# Shaping a minibinder against the protease Prp

The surface this binder covers on Prp, a ribosomal processing cysteine protease from Eubacteriales, is mostly helical. Small and hydrophobic side chains run along its middle, with a charged loop at one end and strands along one side. An 88-residue minibinder lays its first and fourth helices across it.

Target sequence: MIEVVLYQNKDNELYGFWTKGHAEYEDYGKDIVCAAVSALSINTVNSIESFTQAKCKTECNDGDLKFCLLTKDSKEAQLLLKSFALGVSQIEEDYGSKYIKISYKNKGR

Starting binder: SSRYRRLLKVIIRVAAANLIALAQKLGDDEAEKFFSELQKNPGTLSKKKVKKLLKKLSKKANKKQKQRIKLSKLLFKDIFSAAEKAQQ

A model of the two together, with the target as the first chain:
Amino acid sequence: MIEVVLYQNKDNELYGFWTKGHAEYEDYGKDIVCAAVSALSINTVNSIESFTQAKCKTECNDGDLKFCLLTKDSKEAQLLLKSFALGVSQIEEDYGSKYIKISYKNKGR
Amino acid sequence: SSRYRRLLKVIIRVAAANLIALAQKLGDDEAEKFFSELQKNPGTLSKKKVKKLLKKLSKKANKKQKQRIKLSKLLFKDIFSAAEKAQQ
């Protein structure tokens, strides 16, 4: 199962995400759902870096990917994160909670 | 199933597309040519070639570019696992 945490500021605008990859003694995280979430994550990070002026921080360790905007009011970067959130929500809808779990956390930014 | 294979092809194309500009910036014509072809034809996926080319790109990359390559390595690891399952 892949967990996707979406971080929201006080206005409920997305500013980051954390995908927890598969911890693996059994290969569960090597299915198509993991590949799809990884593709959306990487495309989103690369799109923000390529198409916006937003500063950001990306951390990637042991199958985990954590991304956070450092620039606060980038409408373009926020739209791209909203697109990411839509994409992972559709994957959850198609495959169910045994493969993917999405949660939102409000950090008061 | 055919739905599974179609989705896998799309994911492979996205992974390849995200490396073409980086390979160009790093002056690696072999990598650029391979990932451009992989984007057009996902059937040219090769675990050995991808691993070799990403290692070579990483040696040329600055710190920020190395992070992008690390993300691509994670994505391709998932792609290879999905591709093995598709052969069943």

All structures and outcomes here come from computation, not from experiment. Each trial makes substitutions in the baseline, the best binder so far, and is compared with it.

## The central helix and the loop beside it

Q: How do L to D at position 8 and D to L at position 78 affect the binder? Its L8 rests on target I32, while its D78 hydrogen-bonds to target H22 and S38 and lies against C34 and A35.

A: The variant probably underperforms the baseline and is dropped. It cannot be placed reliably on the target. Putting charge against a hydrophobic side chain or removing hydrogen bonds could each be responsible.

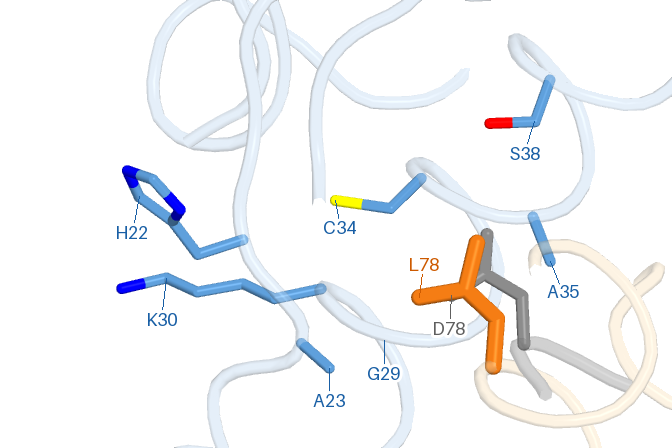
D to L at position 78 near target H22, C34, A35 and S38, with the old side chain gray, the new one orange and target residues blue. In every panel, a dashed line is a polar contact in that particular model; some don't hold up in repeat predictions, and the text doesn't count them.

Q: What happens with K to E at position 85, where the lysine on binder helix 4 only grazes target D31?

A: Predicted binding increases, and E85 joins the baseline. The glutamate brushes target Y28, G29, K30 and D31. Its charge may suit target K30, though such faint contacts leave the reason uncertain.

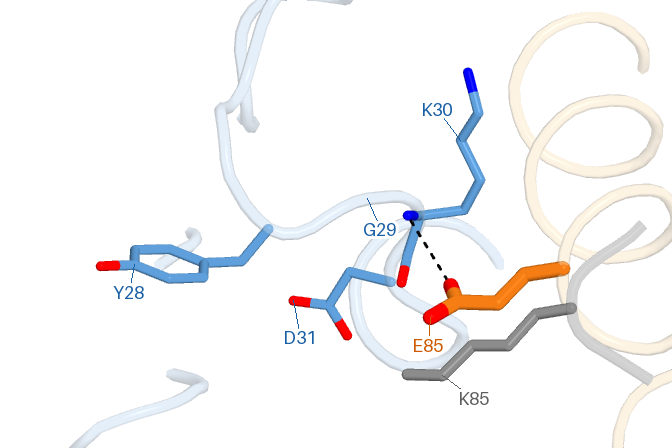
K to E at position 85, beside target Y28, G29, K30 and D31.

Q: Is weaker binding predicted for R to K at position 3 with E to R at position 85? Binder R3 just reaches target D94, and binder E85 skims the loop.

A: Yes, weaker binding is predicted, so the baseline stands. Binder K3 finds no steady partner. Binder R85 lies against target E26, hydrogen-bonds to its backbone and forms a salt bridge with target D31, but binder R68 leaves target N46. Attractive new contacts need not improve the whole interface.

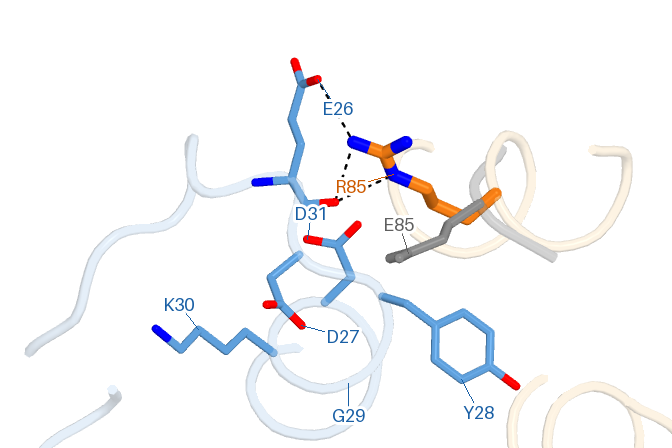
E to R at position 85, with target residues E26 through D31.

Q: Does L to A at position 75 compromise predicted binding? This leucine sits on target S38, A39 and I42.

A: Yes, predicted binding suffers, and leucine stays. Alanine still meets target S38 and I42 but misses A39, and binder R68 again leaves target N46. The site probably needs a larger hydrophobic side chain to cover it.

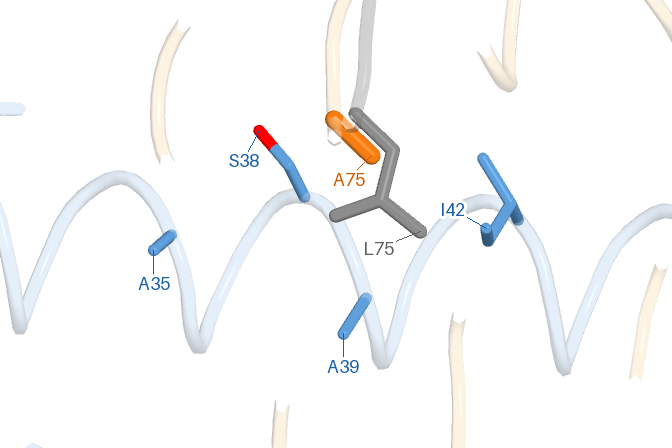
L to A at position 75, facing target A35, S38, A39 and I42.

## The start of binder helix 1

Q: Does the modelled binder become less sticky with R to K at position 3 and Y to D at position 4? Its R3 grazes target D94, and its Y4 leans on target I32.

A: No, it is predicted to become far stickier, and both substitutions are kept. Binder K3 now lies against target Y95, to which binder D4 hydrogen-bonds. Binder I11 trades target I32 for A39, and binder N18 loses its hydrogen bonds to target N43 and N46. Engaging the target tyrosine may seat the helix better. K3 did not hold it in the earlier trial without D4, which suggests cooperation, but neither substitution is isolated.

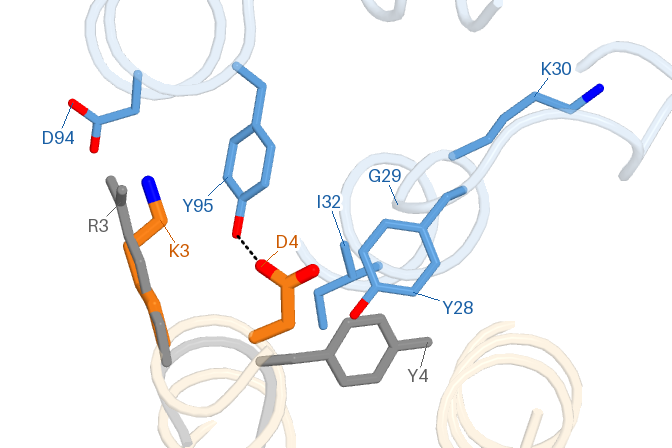
R to K at position 3 and Y to D at position 4, near target K30, I32, D94 and Y95.

Q: Is K to M at position 3 better, worse or the same, given that the lysine rests on target Y95?

A: Worse, by prediction, so lysine remains. Methionine makes no lasting contact. Target I32 gains binder D4 but loses binder A82, and binder R68 gains a salt bridge to target E49. Lysine's charged tip may help position it beside the aromatic ring.

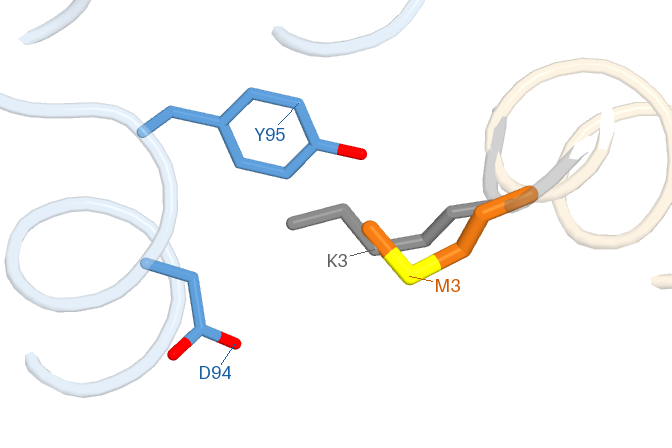
K to M at position 3, beside target D94 and Y95.

## Where the helices meet

Q: How does the binder fare with R to M at position 68 and L to E at position 75? Its R68 touches target N46, and its L75 covers target S38, A39 and I42.

A: It probably falls far below the baseline, and neither substitution is kept. Binder M68 scarcely reaches target N46, while binder L71 gains target L65. E75 keeps the leucine's neighbours, so burying its charge is a plausible cost, although losing the arginine may also matter.

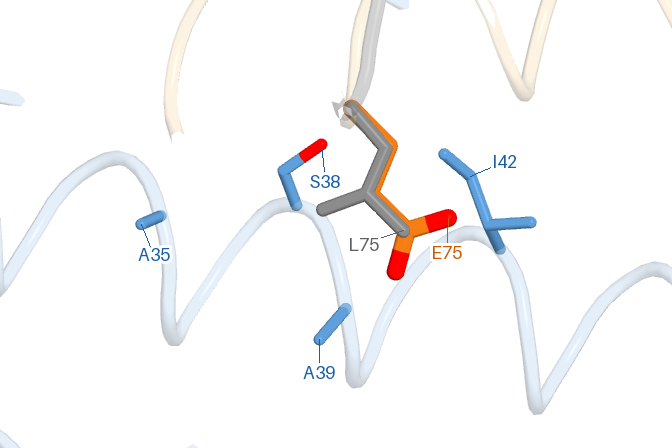
L to E at position 75, facing target S38, A39 and I42.

Q: What happens when L to E at position 75 comes with E to P at position 85? The leucine covers that same patch, while binder E85 now touches target Y28 and D31, hydrogen-bonding to the latter's backbone despite their like charges.

A: Predicted binding drops sharply, and the baseline holds. Binder E75 retains only target I42, and binder P85 has no steady contact. Binder K3 leaves target Y95, while binder D4 gains target I32. The shared glutamate is suspect in both trials, but proline could also disturb helix 4.

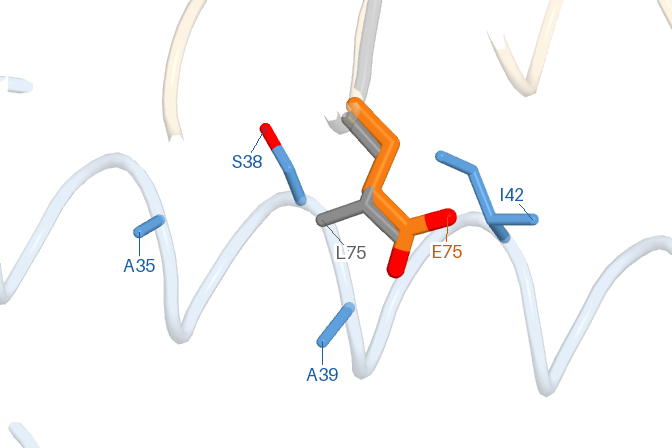
L to E at position 75, with target A35, S38, A39 and I42.

Q: Is weaker binding predicted with V to I at position 14, where valine has no steady target partner?

A: No, comparable binding is predicted, and valine stays. Isoleucine also finds no partner, though binder D4 gains target I32. The extra carbon apparently adds little.

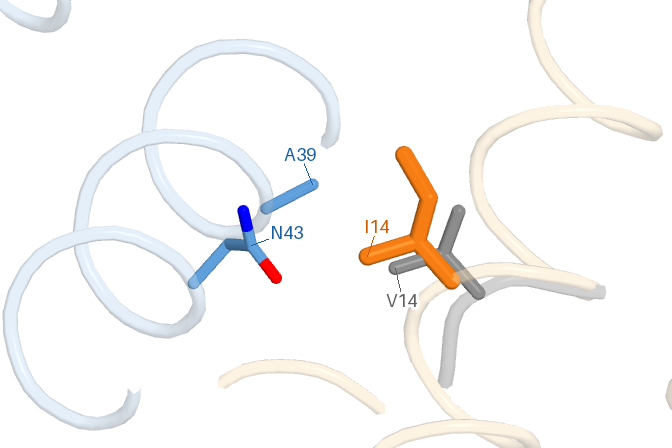
V to I at position 14, near target A39 and N43.

Q: Does A to T at position 82 compromise modelled binding? The alanine nestles against target D31 and I32.

A: Yes, predicted binding is severely compromised, so alanine remains. Threonine keeps both neighbours and hydrogen-bonds to the target D31 backbone, but binder E85 loses its own bond there. Binder S81 leaves target D31, and binder K3 leaves target Y95. Binder N18 regains its bonds to target N43 and N46, and binder L71 reaches target L65, without making up the loss. The branched side chain probably crowds a close fit and shifts the binder.

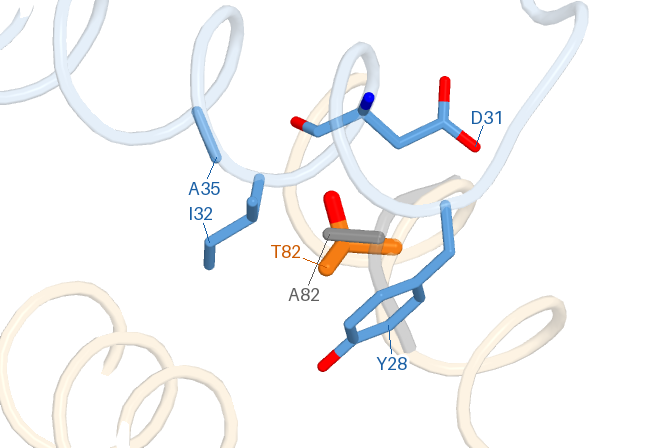
A to T at position 82, near target Y28, D31, I32 and A35.

Q: Is the binder expected to be less sticky with I to Q at position 11 and D to L at position 78? Its I11 covers target A35, A36 and A39, and its D78 touches target C34 and A35 and hydrogen-bonds to S38.

A: Yes, far less sticky by prediction, and the pair is discarded. No dependable bound arrangement emerges. Both trials with L78 end this way, which suggests the aspartate matters, but each also removes a hydrophobic contact from helix 1.

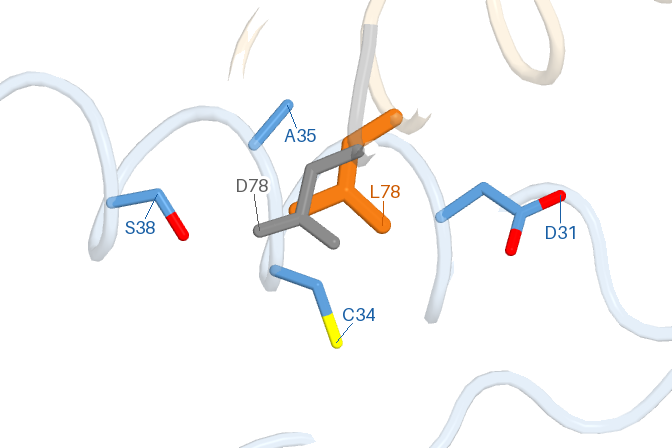
D to L at position 78, near target D31, C34, A35 and S38.

## The target's strands and the binder's periphery

Q: Is K to A at position 33 with L to M at position 74 better, worse or the same? Binder K33, on helix 2, has no steady target contact, and binder L74 touches target C60.

A: Better, as computed, and both enter the baseline. Methionine reaches target I42 and L65 as well as C60. Binder N18 and R68 gain hydrogen bonds to target N46, and binder S81 meets target Y25. A33 stays out of contact, so the flexible methionine spanning helix and strands is a plausible explanation, though it is not tested alone.

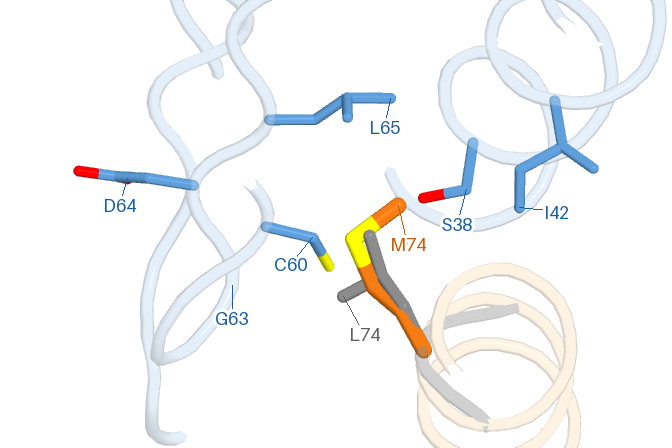
L to M at position 74, among target I42, C60 and L65.

Q: How does K to R at position 40 affect the binder, given that this helix 2 lysine sits clear of the target?

A: The variant probably matches the baseline, which is retained. Arginine keeps the charge and also stays clear. Binder R68 loses its hydrogen bond to target N46 and binder S81 leaves target Y25, at no evident cost.

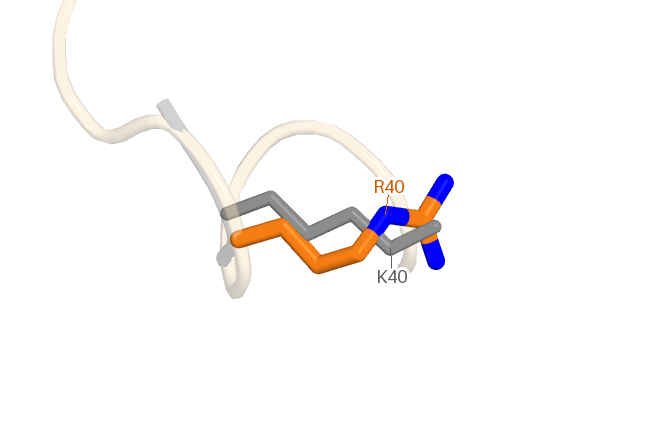
K to R at position 40, with no target residue near enough to draw.

Q: What happens when V to I at position 14 accompanies K to R at position 40? Neither original residue holds the target.

A: Predicted binding stays put, as does the baseline. Neither new residue engages, and binder R68 merely moves its hydrogen bond to the backbone of target N46. These conservative substitutions seem as neutral together as apart.

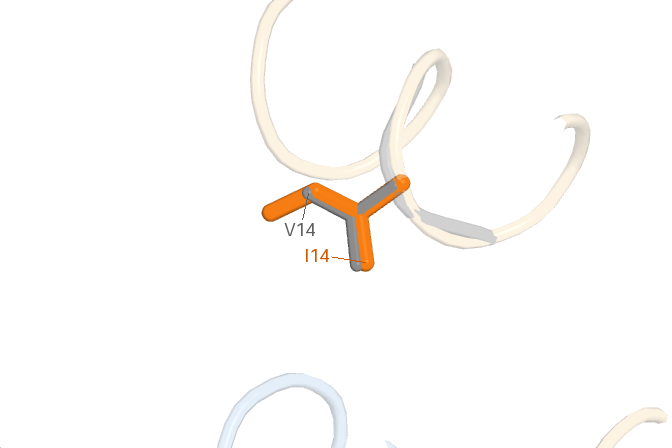
V to I at position 14, with no target residue in drawing range.

Q: Is weaker binding predicted for K to A at position 9 and I to V at position 69? These sit on helices 1 and 4 without steady target partners.

A: No, similar binding is expected, and the baseline is unchanged. Neither replacement makes a lasting contact, so shortening these side chains probably removes nothing the interface uses.

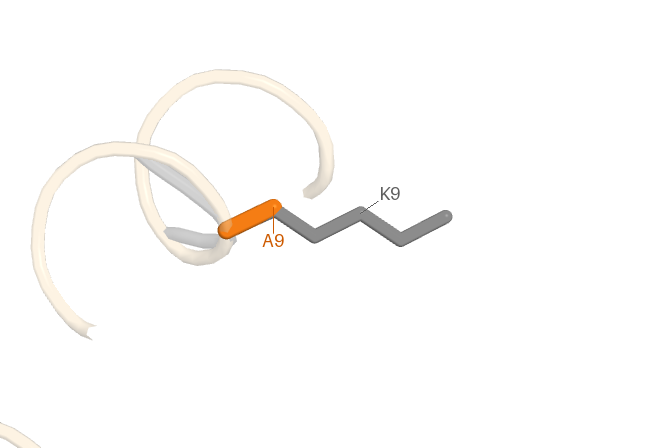
K to A at position 9, with no target residue close enough to show.

Q: Does S to N at position 58 compromise computed binding? This serine on binder helix 3 lies off the interface.

A: No, predicted binding is intact but no better, so serine stays. Asparagine also lies off the interface. The bond from binder R68 to target N46 and the contact of binder S81 with target Y25 lapse again, suggesting both are dispensable.

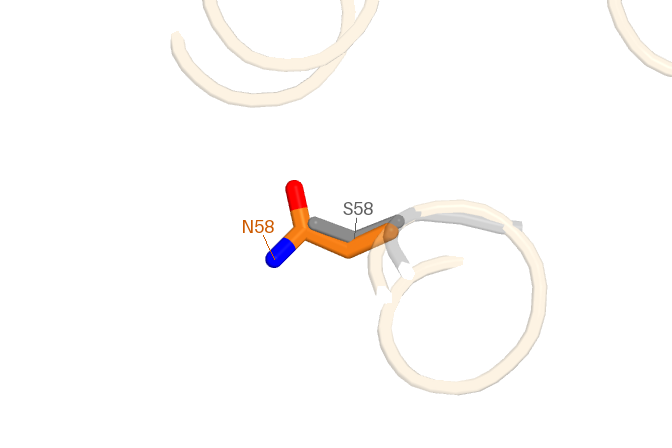
S to N at position 58, with no target residue nearby to draw.

## What this surface asks of a binder

The best design comes from the trial at positions 33 and 74. It carries K3, D4, A33, M74 and E85, and is predicted to bind far better than the start, with a confidently modelled interface.

Final binder: SSKDRRLLKVIIRVAAANLIALAQKLGDDEAEAFFSELQKNPGTLSKKKVKKLLKKLSKKANKKQKQRIKLSKMLFKDIFSAAEEAQQ

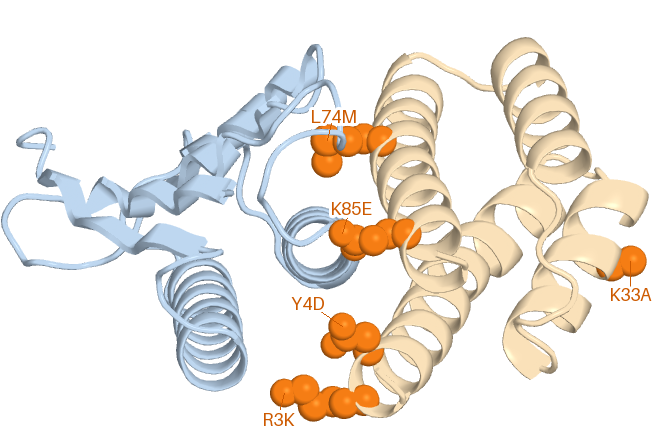
The final complex, with the target pale blue, the binder pale orange and side chains that differ from the start as orange spheres.

The predictions favor a hydrophobic middle. Binder L7 and L8 cover target I32, binder I11 covers target A35, A36 and A39, and binder L71, M74 and L75 surround target I42, with L71 and M74 extending to the strands. Position 82 appears to need a small side chain.

Around that core, they favor polar partners: binder D78 at target S38 and Y25, binder K3 and D4 at target Y95, with D4 also pairing with target K30, and binder E85 at the target D31 backbone. Binder N18 and R68 meet target N46, though their hydrogen bonds come and go.

They disfavor alanine at binder position 75, methionine at 3 and especially threonine at 82. Paired substitutions also caution against charge at 8 or 75, glutamine at 11, methionine at 68, leucine at 78, and arginine or proline at 85. Mild substitutions confined to positions without target contacts bring no predicted gain.